Nanobody substitutions against a KfrB domain-containing protein

The target is a KfrB domain-containing protein from Comamonadaceae, or possibly one domain of it: MSDATQRAELRKAELKKLQTFASNNDLAIEMADMKTGNYQGRMGVHTDSFITQHVGGRKLVVHDKAIVGRDMQPGMDVKIDYSARRGNQAEVTKLKPIQARGITR

The binder is a 119-residue nanobody that starts as: DVQLVESGGGLVQAGGSLRLSCAASGFTLDGSLMYWGRQAPGKGREWVSGISGYLDYTAYAKSVKGRFTISRDNAKNTLYLQMNNLKPEDTALYYCARINPATYRVDYWGQGTQVTVSS

Here is the predicted structure of the unmutated complex.
């Protein structure tokens, strides 16, 4: 079995796990519209190939890391615009520096 | 009360290894959304690796994939980060955090453990 076929099966399994994650947390989930999508929100859980974004209304949008950037970090607040793509990459704009507050900070 | 206590940091030469521990109390680590982050002096926080009982899945930042391994021991209620082939740029305060899965906001984090990698 080829490496490309193995990777396709792994990516399919990743997506099923994200769908289960969303269902278990009462979140809607959808794949990004890679032609016209324009999304804003906090980046959430991710897998090897995908990262999710909380876009309000208890909804996750799934982004392919190859298109939005493999160095994307969870917890960033970003805007992702597929309609302004340059080559294979979506346009990603950081909205604010991430400031995390916890009980101990 | 929820507490997260990190340990296992220290001074190590480049190419060396360290294993960090995050002891959790006040909640069950199994089924929780957890991650390791780090913060180098004068820089922002960086997500390093996460583990999700919801996803039965682990994930890594590009800069550490293949070198770092996240794991957990449910019997000890402890999260681990095995760090191999350490580089000076890995120098940072390492902390573990628990994440609210509906918002991806940190509920709790520890005070951290310092890792210093000398050349």
């Amino acid at each position: 079995m080829s490496d490309a076929t193995q990777r396709a099966e792994l990516r399919k399994a990743e997506l099923k796990k994200l769908q289960t994650f969303a269902s278990n947390n009462d979140l809607a989930i959808e794949m990004a519209d890679m032609k016209t999508g324009n999304y804003q929100g906090r980046m959430g859980v991710h897998t090897d190939s995908f990262i999710t974004q909380h876009v309000g209304g208890r909804k996750l949008v799934v982004h392919d890391k190859a298109i939005v950037g493999r160095d994307m970090q969870p917890g960033m607040d970003v805007k992702i615009d597929y309609s302004a793509r340059r080559g294979n990459q979506a346009e990603v704009t950081k909205l604010k520096p991430i400031q995390a507050r916890g009980i101990t900070r | 009360d929820v507490q997260l206590v990190e340990s296992g940091g220290g001074l190590v030469q480049a190419g060396g290894s360290l294993r960090l521990s995050c002891a959790a109390s006040g909640f069950t680590l199994d089924g929780s959304l957890m991650y390791w982050g780090r913060q180098a002096p004068g820089k922002g926080r960086e997500w390093v690796s996460g583990i999700s009982g919801y996803l039965d899945y682990t994930a890594y930042a590009k800069s550490v994939k293949g070198r770092f391994t996240i794991s957990r021991d449910n019997a000890k209620n402890t999260l681990y980060l095995q760090m191999n082939n350490l580089k000076p740029e890995d120098t940072a305060l390492y902390y573990c955090a628990r994440i609210n899965p509906a918002t991806y906001r940190v509920d709790y984090w520890g005070q951290g453990t310092q890792v210093t990698v000398s050349s």

The site on the target spans a helical patch (K17, L18, F21, N25), strands bearing R42, V45 and H54, and loops bearing H46, T47, D48, P74 and I103. Numbering is sequential along each chain and follows no antibody scheme. All structures and outcomes here are computed predictions, untested by experiment. Each design is built on and compared with the reference, the best design so far.

Binder Y54, in CDR2, rests on target F21, while binder R105, in CDR3, lies against the like-charged target R42. Would Y54->F + R105->E be preferred over the reference? No, the reference is predicted to bind better. No reliable pose emerges, so contacts cannot explain why removing a hydroxyl and reversing an apparently unfavorable charge do harm together.

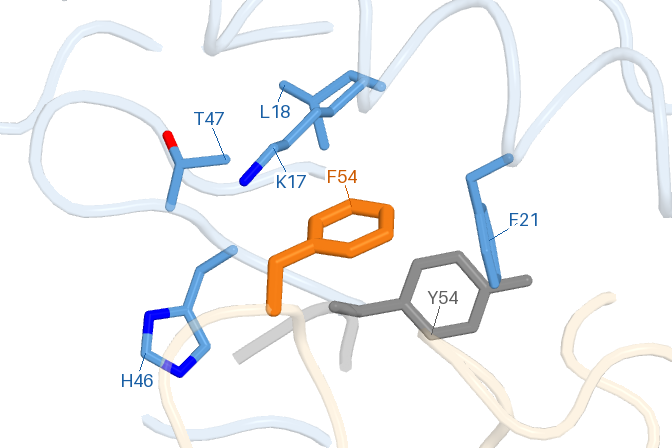
Y54->F near target K17, F21 and H46, with the old binder laid onto the new pose, the old side chain gray, the new orange and target residues blue. The close-ups each come from a single predicted structure, whose polar contacts are dashed; only those that persist from model to model count as bonds in the text.

Binder P101, in CDR3, sits against target F21 and N25. Is P101->I a help, a hindrance or neither? A large predicted hindrance. The binder's placement becomes uncertain, perhaps because proline's ring holds the loop in a shape that fits the helix.

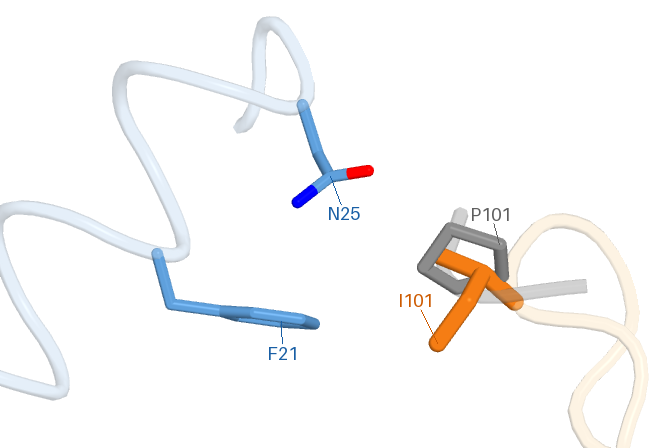
P101->I beside target F21 and N25.

The backbone of binder A102 hydrogen-bonds to target H54. After A102->V, how well does the nanobody bind? Much less well, by prediction. No dependable complex results; a branched side chain may crowd the close approach this bond needs.

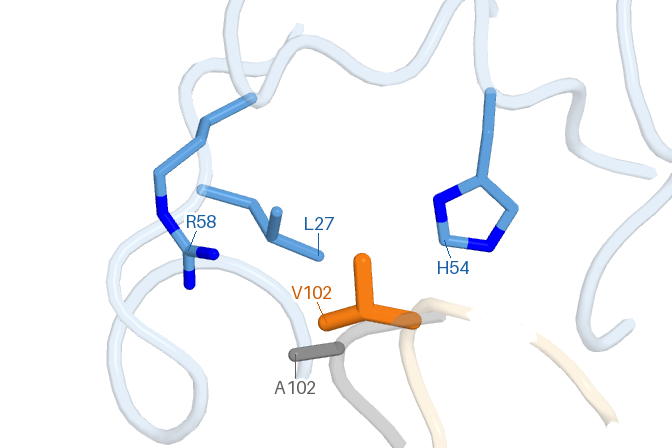
A102->V among target L27, H54 and R58.

In CDR2, binder L55 nestles among target K17, L18, F21 and V45, and binder A59 touches target H46. L55->F + A59->E: keep or toss? Keep; predicted binding improves greatly, and this becomes the reference. The pose shifts, F55 adds target T47 to leucine's contacts, and E59 hydrogen-bonds to target H46. The ring plausibly fills a largely hydrophobic patch while the carboxylate gives histidine a polar partner, though their contributions cannot be separated.

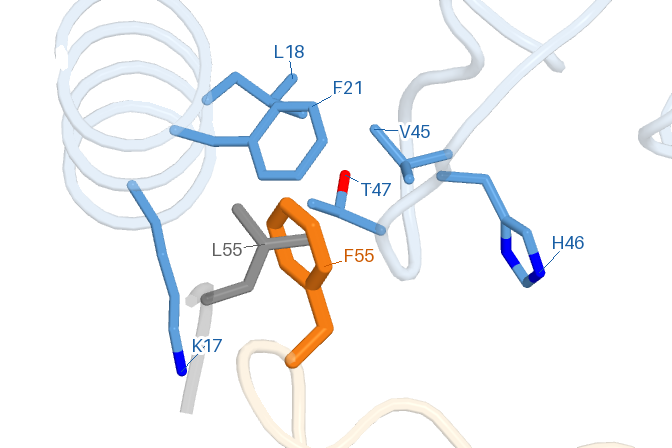
L55->F among target K17, L18, F21, V45, H46 and T47.

Binder L33, in CDR1, contacts target V45, and binder T103, in CDR3, grazes target R42 and H54. How does L33->D + T103->L change affinity? It is predicted to lower it sharply, leaving no clear pose. Burying a charge against valine is a likely cost, but L103 may contribute.

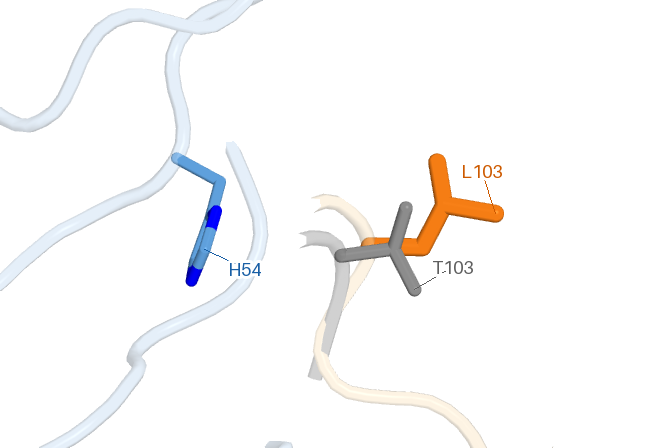
T103->L near target H54.

Binder F55 occupies the patch around target L18 and F21, and binder E59 bonds to target H46. With F55->Y + E59->D, is binding increased, decreased or unchanged? Greatly decreased, in the prediction. With no trustworthy pose, the causes are conjecture: the hydroxyl may suit the patch poorly, or aspartate may fall short of the histidine.

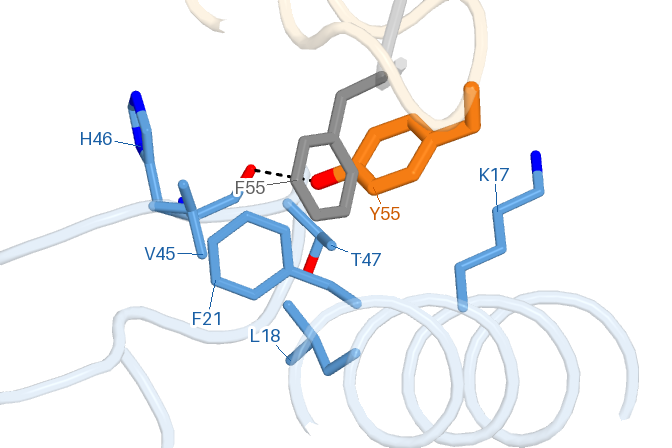
F55->Y among target K17, L18, F21, V45, H46 and T47.

Binder Y57, in CDR2, leans on target H46, the partner of binder E59. Would Y57->T + E59->A be preferred over the reference? No, the reference is predicted to bind far better. The design finds no settled position, possibly because both side chains engaging that histidine are shortened at once.

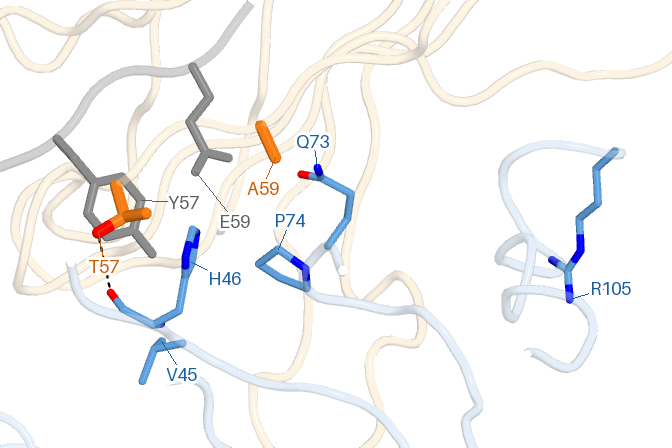
Y57->T + E59->A near target V45, H46, Q73 and P74.

Is Y57->K alone, replacing the ring against target H46, a help, a hindrance or neither? Neither, really; predicted binding is about the same, and the reference stays. Binder K57 forms a salt bridge with target D48, and binder Y54 gains a hydrogen bond to target N25. These polar gains may offset the lost packing.

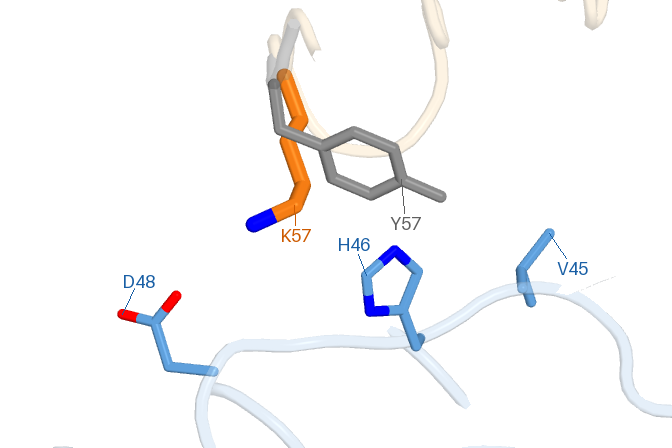
Y57->K near target V45, H46 and D48.

In CDR3, binder I99 makes no lasting target contact, and T103 only brushes target R42 and H54. After I99->L + T103->Y, how well does the nanobody bind? Less well than before, the prediction says. L99 stays unengaged, and Y103 adds only a faint touch on target R58. Binder W47 gains packing on target R101, while binder Y54 and Y57 gain hydrogen bonds to target N25 and the H46 backbone, respectively. These contacts do not explain the decline.

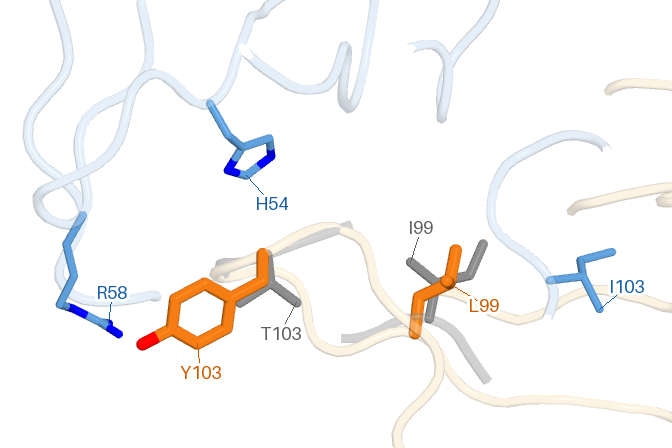
I99->L + T103->Y with target H54, R58 and I103.

Binder A102 bonds through its backbone to target H54, and binder Y104 spreads across target R42, G44, V45, P74 and G75. A102->N + Y104->W: keep or toss? Toss; predicted binding worsens greatly, and no convincing pose remains. Either enlargement could overfill a close fit between CDR3 and the target's strands.

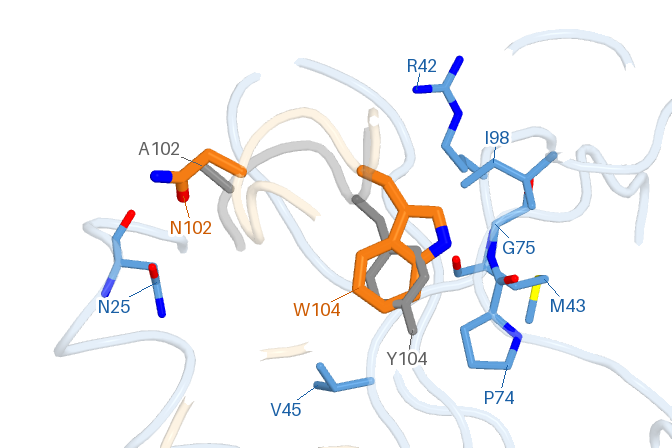
A102->N + Y104->W near target N25, R42, V45, P74 and G75.

Binder L33 lies against target V45. How does L33->F change affinity? It is expected to lower it. F33 reaches target F21 as well as V45, but binder P101 loses its contact with target N25. The ring may win its extra contact by displacing CDR3.

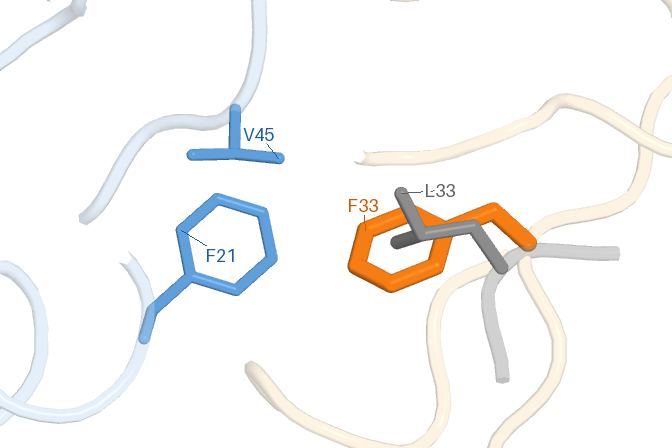
L33->F beside target F21 and V45.

With L33->Y at that same contact with target V45, is binding increased, decreased or unchanged? Predicted binding is greatly decreased, and the pose is unresolved. Tyrosine fares worse than phenylalanine, suggesting that a hydroxyl in this nonpolar spot adds to the cost of bulk.

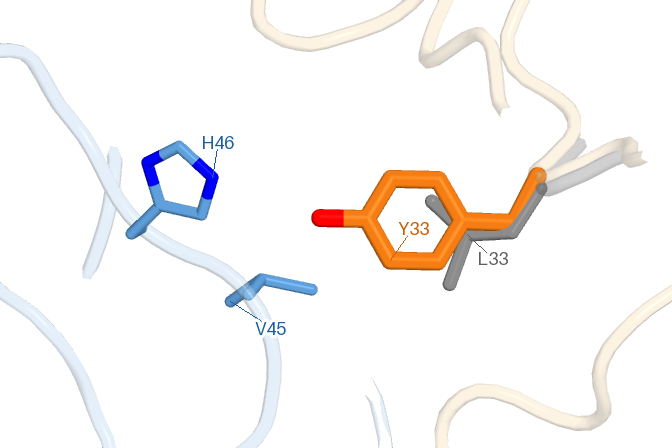
L33->Y near target V45 and H46.

Binder F55 meets target K17, L18, F21, V45 and T47, while binder E59 bonds to target H46. Would F55->V + E59->A be preferred over the reference? No, modelled binding is better for the reference. The pose shifts, with V55 only skimming target K17 and L18, and A59 scarcely reaching target H46. Both side chains seem too short to maintain the contacts.

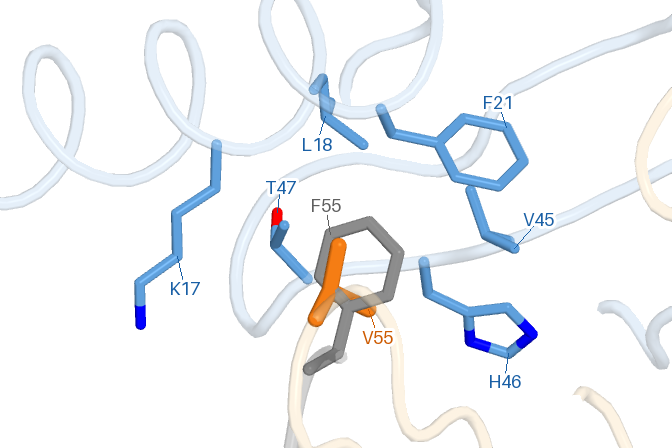
F55->V with target K17, L18, F21, V45, H46 and T47.

Binder S52, in CDR2, has no consistent target partner. Is S52->D a help, a hindrance or neither? A predicted help, and this design becomes the reference. D52 makes only glancing contact with target V45, which does not explain the gain. It might instead steady the CDR2 loop.

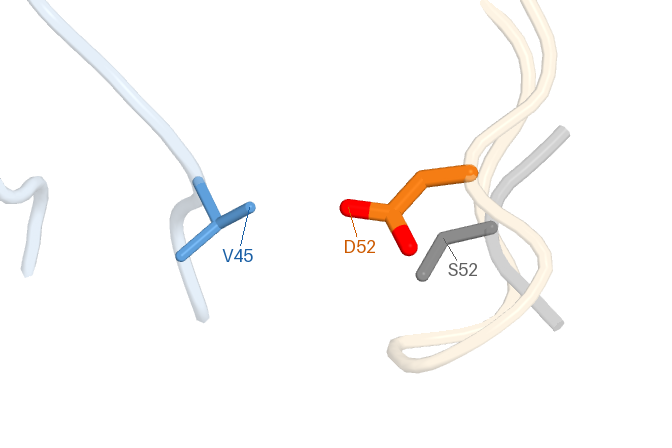
S52->D near target V45.

Binder Y57 now both touches and hydrogen-bonds to target H46, and binder R105 still adjoins target R42. After Y57->G + R105->Y, how well does the nanobody bind? It is expected to bind less well. Y105 keeps the packing on target R42 without the repulsion, but G57 loses its hold, and binder Y54 loses its packing and backbone hydrogen bond with target K17. Glycine may loosen CDR2 enough to outweigh any electrostatic relief.

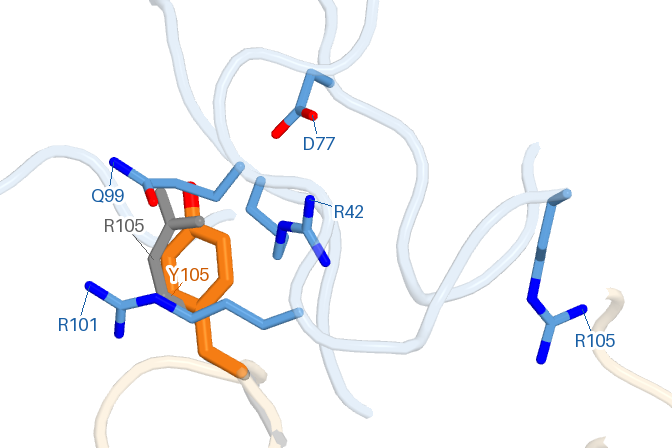
Binder R105->Y near target R42, D77, Q99 and R101.

Binder Y35, in CDR1, has no stable target contact, and T103 lightly touches target R42 and H54. Y35->W + T103->S: keep or toss? Keep; predicted binding improves, making this the reference. W35 presses against target I103, while binder S103 retains threonine's faint contacts. The larger ring's hydrophobic contact is a plausible reason, although neither substitution is tried alone.

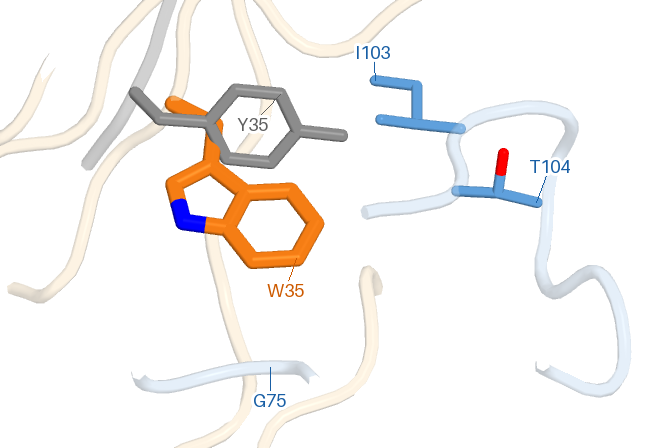
Y35->W with target G75, I103 and T104.

Binder S103 grazes target R42 and H54, and binder V106, also in CDR3, grazes target I103. How does S103->E + V106->D change affinity? It lowers predicted affinity. E103 keeps the same slight contacts, and D106 only brushes target R101, G102 and I103. Neither forms a salt bridge with the nearby arginines, so the acids may shed water without compensation.

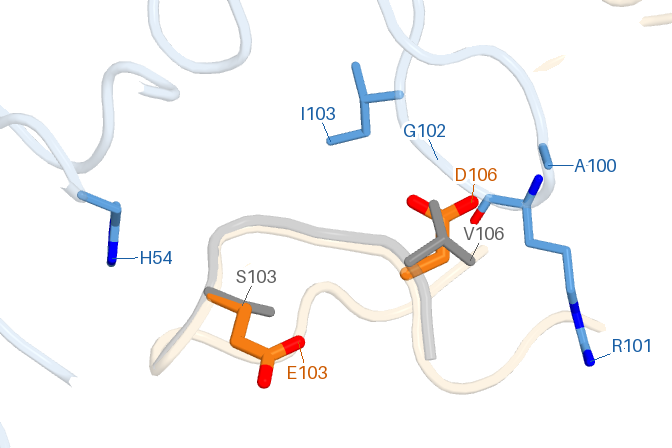
S103->E + V106->D near target H54, R101, G102 and I103.

Binder E59 hydrogen-bonds to target H46 and rests on P74, while binder V106 just reaches target I103. With E59->Y + V106->Y, is binding increased, decreased or unchanged? Greatly decreased, by prediction. Y59 lies against target H46 and P74 without the hydrogen bond, and Y106 meets target R101. Binder W47 and Y104 also gain contacts with target Q73 and H54, respectively. The added packing may fail to repay the lost bond, or either new ring may strain the fit.

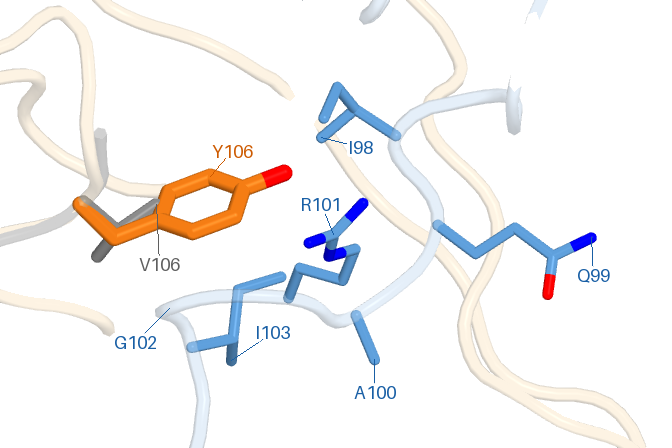
V106->Y near target I98, Q99, A100, R101, G102 and I103.

The best design overall carries Y35->W + S52->D + L55->F + A59->E + T103->S. It is predicted to bind far better than the start, with a confidently modelled interface. Its sequence is: DVQLVESGGGLVQAGGSLRLSCAASGFTLDGSLMWWGRQAPGKGREWVSGIDGYFDYTEYAKSVKGRFTISRDNAKNTLYLQMNNLKPEDTALYYCARINPASYRVDYWGQGTQVTVSS

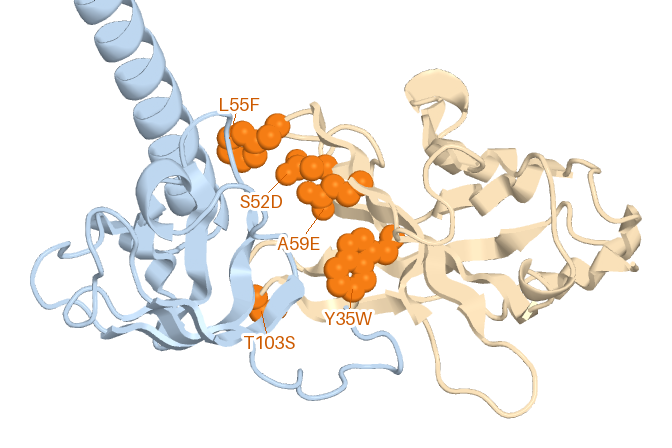
The final complex, with the target pale blue, the binder pale orange and side chains that differ from the start as orange spheres.

For this target, the predictions favor closely fitted nonpolar and aromatic side chains. Binder F55 covers the patch around target L18, F21 and V45, binder Y54 lies on target K17 and F21, and binder L33 meets target V45. Binder Y104 spans target R42, G44, P74 and G75, while binder W35, R45, Y95 and A97 gather around target I103. The predictions also favor glutamate at binder position 59 to bond with target H46, and a long side chain at 57, tyrosine or lysine, to reach target H46 or D48. In the binder's CDRs, they favor aspartate at 52, proline at 101 and small residues at 102 and 103.

They disfavor aromatic rings at binder position 33, replacing P101 and enlarging A102. Judging from paired substitutions, it also seems best to avoid a charge at 33, shortening 55 or 59, glycine at 57, and acids in CDR3, even where target arginines lie nearby.